# Interface mutations in a minibinder against an ArsR family transcriptional regulator

The target is a transcriptional regulator of the ArsR family.

Target sequence: MASDRLSETFSALADPTRRAILARLTHGETSVSELAEPFDMSLPAISKHLKVLERAGLIARGRSAQWRPCRLEASALKDANEWMGQYRKFWEQEFERLDAGSREPQATEKKRGPTKSK

Starting binder sequence: GMSLEEILKKMAEGLAEKYKDELIEYAKENGIDTVIYYLEEHAGKEVYKKGEELALELYDITDELEDAESEEEKEEAFEKLVELFEKVAAQ

Modelled complex:
């Protein structure tokens, strides 16, 4: 049985090297050798990262007779972003609550929109 | 031991059957994904010089290696790789 897709995505993202690889690929597809150079990594070392990313669906290999570039696959990132977005309203409300609560009484006080706590 | 580059050069020069087990051992020690990516980038360039169809066949084989779920499936893919390199050497 495969683990769920979202878990695979977050597990793959839980490494700074893999996040840097993805960031590089936002600028365009490239070869494995070209990816390895900026990271000062051996082929075995970068290959392990690329496999994790590929199994998570975060990168894919293109295909032509001349080469197979690594390219970013955005759908898994989009799904992770959407999942985290469920919590955006929570922390926006929390920041509004903390901002309202951290204001000390003053001679003049600016009102903010309604706080949604409680 | 031999570098992956050295192994694959020997295989492409007509010694594919002789060096198959060396490649398999390299894959066990360094990860099959290392072999797959090297084949696709570096051996693919040399194979492409011999024919576009041969390079596409190589990528079919590396896809089979990547998708293999058993040692038998991996061995079948390595045998196909030997056959491909034999075609390359026969050019």
């Amino acid at each position: 049985m495969a683990s769920d897709r979202l878990s695979e995505t977050f597990s793959a993202l839980a490494d700074p090297t893999r996040r840097a690889i993805l960031a590089r690929l936002t600028h365009g597809e490239t070869s494995v050798s070209e990816l390895a150079e900026p990271f000062d990594m051996s082929l075995p070392a970068i290959s392990k990262h690329l496999k994790v990313l590929e199994r998570a669906g975060l990168i894919a290999r293109g295909r032509s007779a001349q080469w197979r570039p690594c390219r970013l696959e955005a759908s898994a990132l989009k799904d992770a972003n959407e999942w985290m977005g469920q919590y955006r309203k929570f922390w926006e409300q929390e920041f509004e609550r903390l901002d309202a609560g951290s204001r000390e009484p003053q001679a003049t006080e600016k009102k903010r929109g309604p706080t949604k706590s409680k | 031991g031999m570098s992956l580059e050295e192994i694959l050069k020997k295989m492409a020069e007509g010694l594919a059957e002789k060096y198959k087990d060396e490649l398999i051992e390299y894959a066990k020690e360094n990860g099959i994904d290392t072999v797959i990516y090297y084949l696709e980038e570096h051996a693919g360039k040399e194979v492409y010089k011999k024919g576009e169809e041969l390079a596409l066949e190589l990528y079919d084989i590396t896809d089979e290696l990547e998708d293999a779920e058993s040692e038998e499936e991996k061995e079948e893919a390595f045998e196909k790789l030997v056959e491909l390199f034999e075609k390359v050497a026969a050019q």

All structures and changes in binding described here are computed predictions, not measurements.

## Contacts around the target's R63–R68 loop

The first design carries Y59D in binder helix 4, replacing a tyrosine that rests against target A65 and R68. The predicted effect on binding is a severe impairment. The mutant cannot be placed reliably on the target, so its contacts are unknown, but a short, charged side chain is probably a poor substitute for the ring.

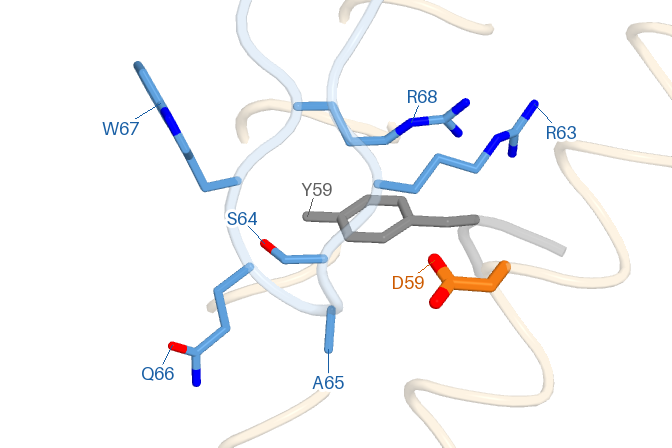
Y59D beside target residues R63 to R68, with the old side chain in gray, the new one in orange and the target's residues in blue. The close-ups each come from a single predicted structure, whose polar contacts are dashed; some don't hold up in repeat predictions, and the text doesn't count them.

E40D shortens a glutamate in binder helix 3 that forms salt bridges with target R61 and R68. The mutant should bind more avidly than the parent, meaning the best design so far, and E40D is carried forward. Aspartate keeps these bridges, while binder Y59 gains packing and a hydrogen bond to the backbone of target W67. The shorter acid may let the loop settle closer.

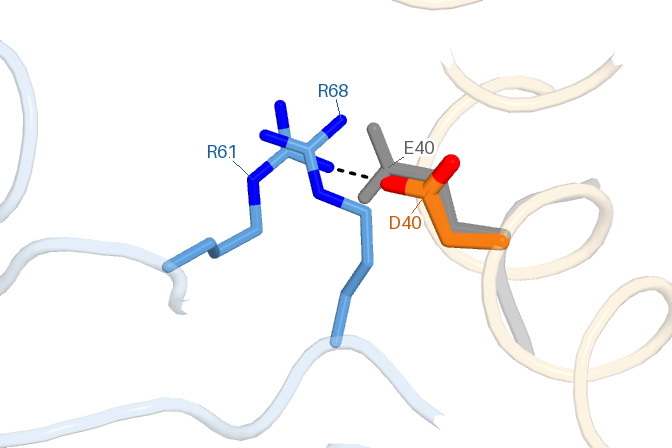
E40D with target R61 and R68.

Y59E replaces the binder tyrosine, which now lies against target R63, A65, W67 and R68 and hydrogen-bonds to the loop's backbone. Here, predicted binding gets much worse. Glutamate forms a salt bridge with target R63 and retains some backbone bonds, but no longer covers A65 or W67. The added charge pair apparently cannot make up for the aromatic surface.

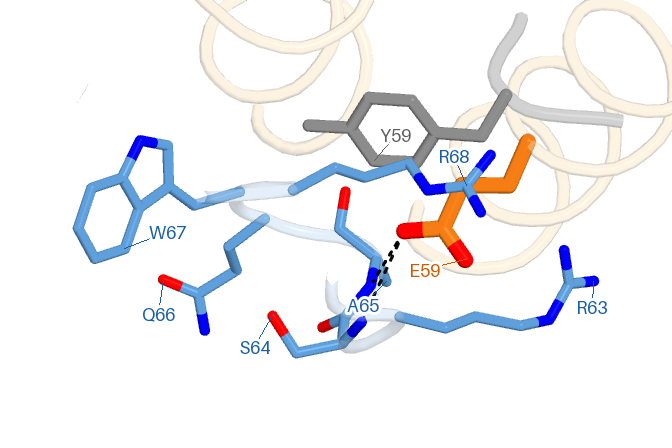
Y59E with the target loop from R63 to R68.

G44Y puts a large ring in binder helix 3, where glycine only grazes target A65, Q66 and W67. This variant is predicted to bind far more loosely than the parent. No dependable arrangement of the complex emerges, so contacts cannot explain the result. There may simply be too little room for tyrosine beside the loop.

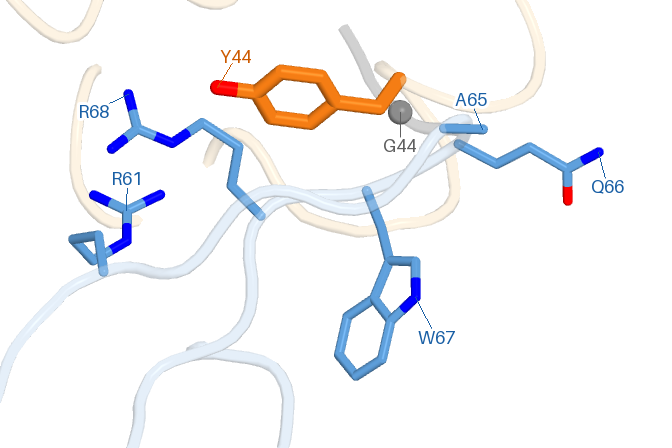
G44Y with target R61 and A65 to R68.

## Binder helix 4 and its charged neighbours

E66F removes a binder glutamate that pairs with target K51 but also sits near the like charge of target E54. The computed outcome is an improvement, and the mutation joins the parent. Phenylalanine lies across target K51, E54 and R55, and binder D33 trades a salt bridge with target K51 for a hydrogen bond to the K48 backbone. The ring plausibly relieves repulsion while covering the hydrocarbon portions of these long, charged side chains.

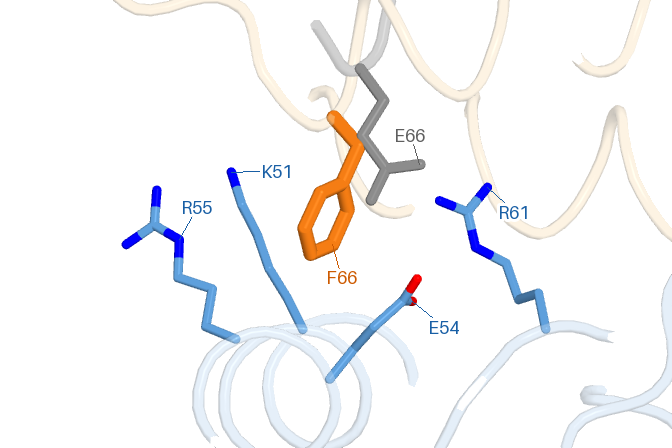
E66F among target K51, E54, R55 and R61.

L56E changes a binder leucine that engages target R63 only through a backbone hydrogen bond. The mutant is expected to bind more avidly than the parent and takes its place. Glutamate forms a salt bridge with R63, which probably outweighs the few contacts lost elsewhere. The parent now carries E40D, L56E and E66F.

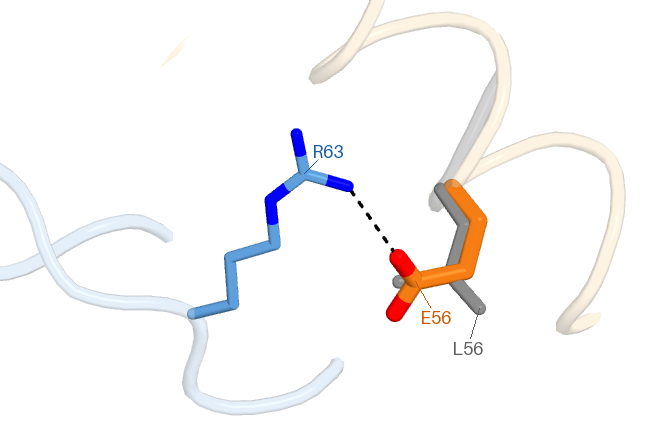
L56E next to target R63.

## Binder helices 2 and 3

N30I alters an asparagine in binder helix 2 that leans on target P44. With this mutation, modelled binding gets worse. Isoleucine finds no lasting partner on the target, although binder D33 gains packing against target K48. Losing the P44 contact is a plausible cause, since a more hydrophobic side chain offers little unless it meets the target.

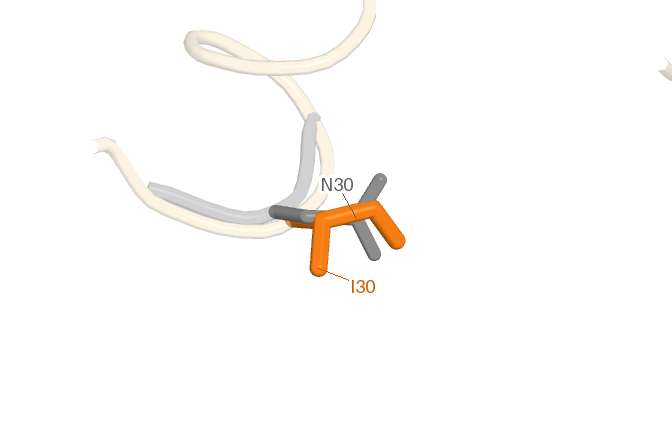
N30I, with the old binder laid onto the new pose and no target residue near enough to draw.

D33L replaces an aspartate in binder helix 3 that touches target S47 and K51 and hydrogen-bonds to the K48 backbone. The prediction is a far looser complex than the parent's. Leucine still meets S47 and K51, but the hydrogen bond disappears, as do those from binder Y37 to the target backbone at L50 and K51. This lysine-bearing stretch of helix seems to prefer a small, polar acid.

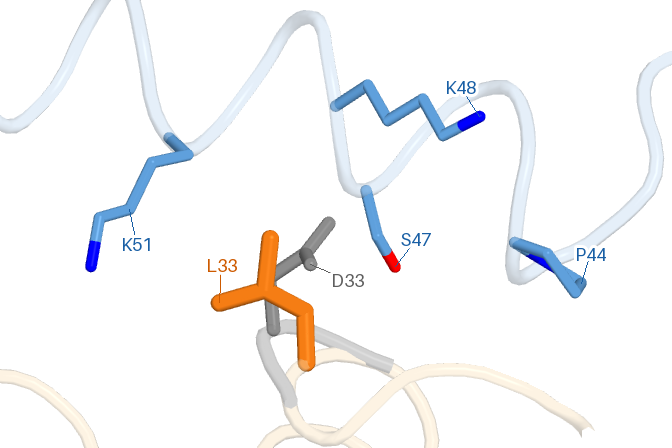
D33L with target P44, S47, K48 and K51.

E41G strips away a binder side chain that sits against target S31 and S33, hydrogen-bonding to the S33 side chain and the backbone of V32 and S33. A large impairment is predicted. Glycine makes none of these contacts and merely brushes target W67. The carboxylate probably anchors the start of the target helix, where backbone amides are exposed, and glycine may also destabilize the binder's own helix.

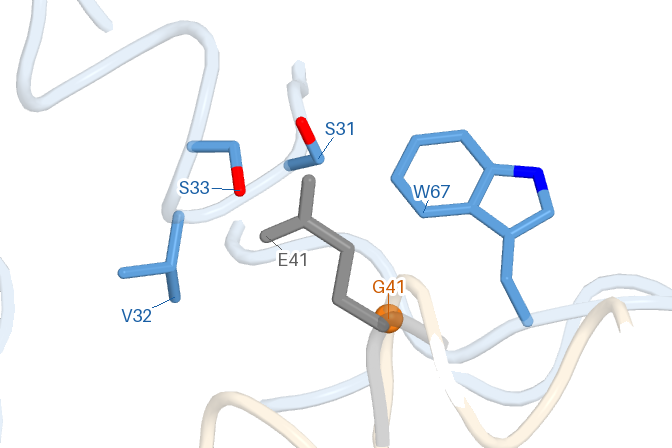
E41G with target S31, V32, S33 and W67.

D33W returns to the binder aspartate beside target S47, K48 and K51. The mutant is expected to bind much less avidly than the parent. Tryptophan contacts the same residues and hydrogen-bonds to the target backbone at P44, but the binder shifts, its T34 leaving target L43 and its Y37 leaving target L50. As with leucine, losing the small acid appears costly, and here bulk may displace the neighbours too.

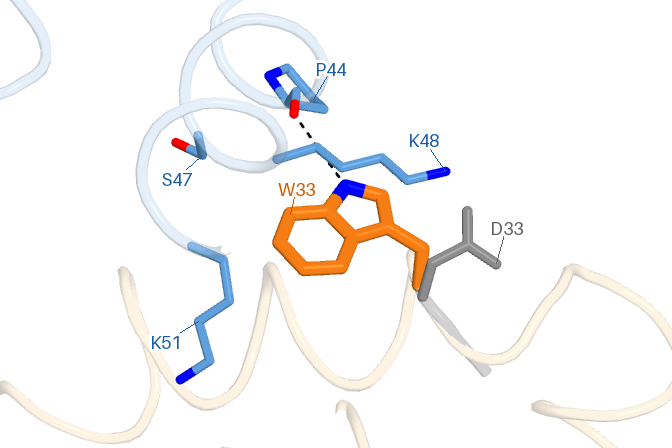
D33W with target P44, S47, K48 and K51, the old binder overlaid on the new pose.

D40L exchanges the binder aspartate that bridges target R61 and R68 for a nonpolar residue of similar shape. In this case, computed binding gets much worse. Leucine holds no stable contact, the binder moves, and its D33 loses touch with target S47, K48 and K51. Since both glutamate and aspartate pair with the arginines, negative charge here probably helps position the whole binder.

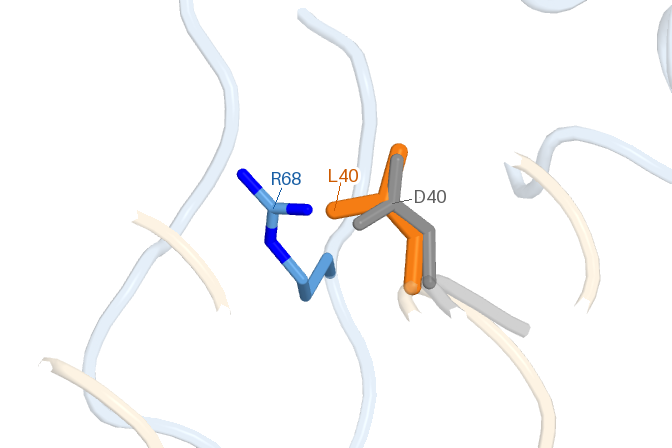
D40L with target R68, the old binder superposed on the new pose.

## Along binder helix 4 and the start of helix 3

Y59I substitutes a branched hydrocarbon for the binder ring that spans target R63, A65, W67 and R68 and bonds to the loop's backbone. The variant is modelled as a looser binder than the parent. Isoleucine keeps packing with R63, A65 and R68, but gives up W67 and the hydrogen bonds. Hydrophobic contact seems to supply only part of what tyrosine provides.

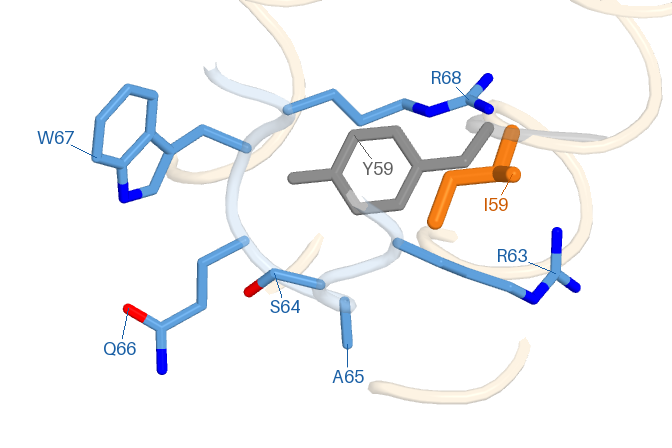
Y59I beside target residues R63 to R68.

F66H changes the binder phenylalanine lying over target K51, E54, R55 and R61. The expected result is a severe impairment. Histidine hydrogen-bonds to E54 and still touches R61, but loses K51 and R55. It lacks the original glutamate's negative charge just as phenylalanine does, which suggests that broad nonpolar coverage matters here beyond any relief of repulsion.

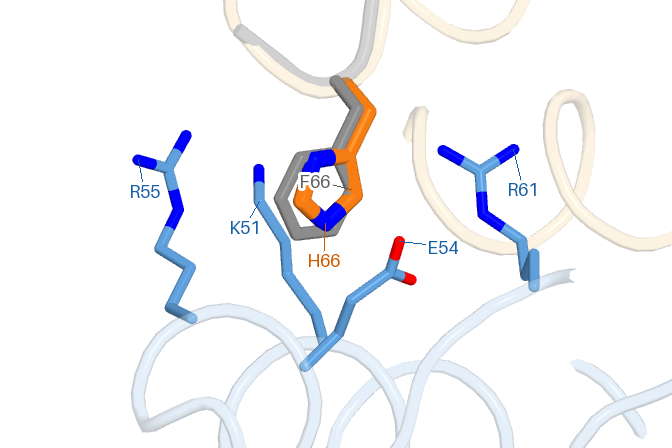
F66H among target K51, E54, R55 and R61.

D60V removes a binder aspartate that forms a salt bridge with target R63. The mutant is predicted to bind less avidly than the parent. Valine does not engage the target consistently, and binder E41 loses its bond to the backbone of target V32. Gains elsewhere, including a hydrogen bond from binder H42 to target S33, apparently do not compensate for the missing charge pair.

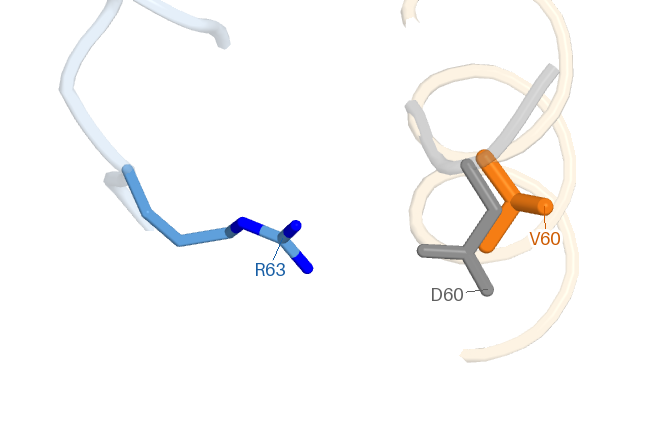
D60V next to target R63.

Y59Q places a neutral, flexible amide where the binder tyrosine covers target R63, A65, W67 and R68. For this design, predicted binding gets much worse. Glutamine touches R63 and R68 and hydrogen-bonds to the target backbone at S64, but leaves A65 and W67. Binder E56 also loses its bridge to target R63. As with glutamate, polar contacts seem insufficient without the ring's packing.

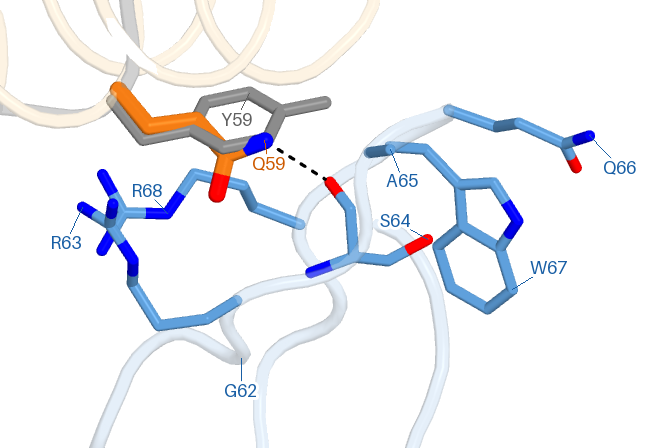
Y59Q beside target residues G62 to R68.

I32K introduces a positive charge in binder helix 3, at an isoleucine in only marginal contact with target K51. The computed binding is far looser than the parent's. Lysine makes no persistent contact, and its binder neighbour D33 disengages from target S47, K48 and K51. Repulsion from the target lysines or disturbed packing within the binder could be responsible, but the contacts do not distinguish between them.

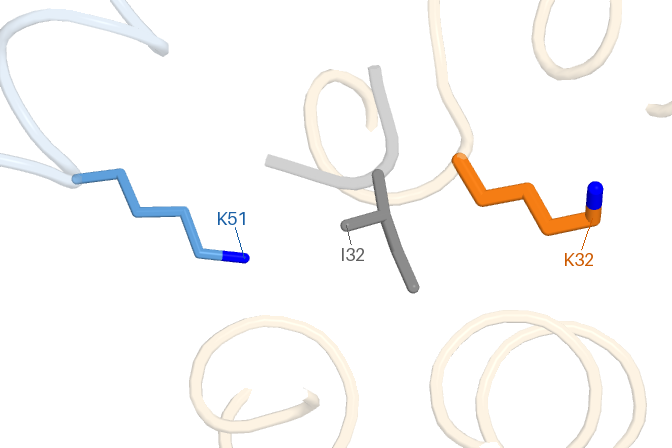
I32K next to target K51.

Y59V puts a small, branched residue in place of the binder tyrosine and its contacts with target R63 and A65 to R68. A large impairment is the predicted outcome. Valine reaches only R68, and the bridge between binder E56 and target R63 is lost. Isoleucine preserves more of the packing at a smaller cost, consistent with a need to cover this loop broadly.

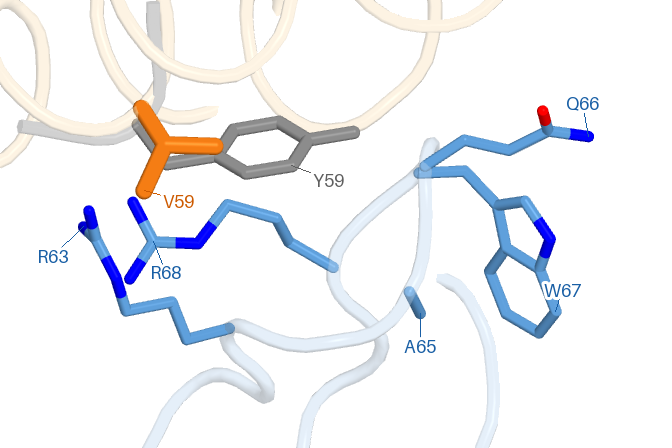
Y59V with target R63 and A65 to R68.

D60Y sets an aromatic ring in place of the binder aspartate paired with target R63. The mutant is expected to bind much less avidly than the parent. Tyrosine rests against R63 without a salt bridge, binder D40 loses its backbone bond to target R68, and binder E41 loses contacts with target S31 and V32. Both mutations at position 60 remove the charge, and the wider disturbance may explain why tyrosine fares worse than valine.

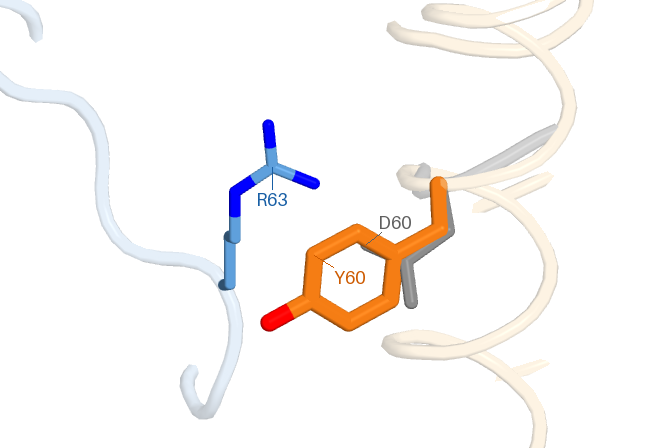
D60Y with target R63, the old binder laid onto the new pose.

## The interface as a whole

The best design overall combines E40D, L56E and E66F. It is predicted to bind far better than the starting design, and its interface is modelled with confidence.

Final binder sequence: GMSLEEILKKMAEGLAEKYKDELIEYAKENGIDTVIYYLDEHAGKEVYKKGEELAEELYDITDELFDAESEEEKEEAFEKLVELFEKVAAQ

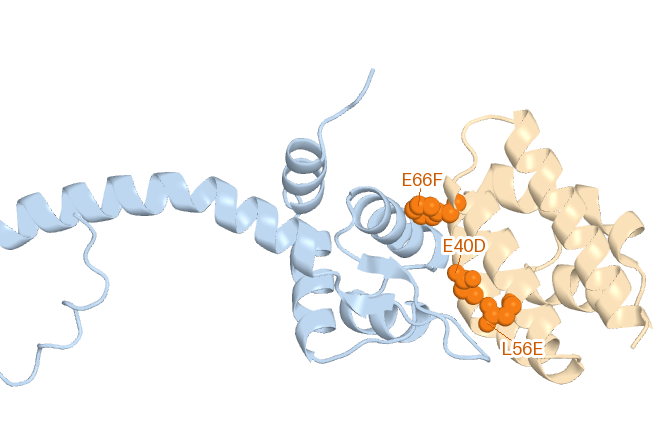
The whole final complex, with the target in pale blue, the binder in pale orange and the side chains that differ from the start as orange spheres.

The predictions favor a binder that meets this target's basic residues with acids. Aspartate is preferred to glutamate at binder position 40, against target R61 and R68, while binder E56 and D60 pair with target R63. Binder D33 suits the target helix around K48 and K51, and binder E41 supplies hydrogen bonds at target V32 and S33.

They also favor aromatic rings on binder helix 4: tyrosine at 59, to cover the target loop and bond to its backbone, and phenylalanine at 66, to lie across target K51, E54 and R55. Binder Y37 and D63 make extensive modelled contacts as well, although no mutation tests them.

The predictions argue against replacing the acids at binder positions 33, 40 and 60 with hydrophobic residues, removing the side chain at 41, or using smaller or more polar residues at 59 and 66. Even lightly engaged binder positions appear constrained, with asparagine favored over isoleucine at 30, isoleucine over lysine at 32, and glycine over bulky tyrosine at 44.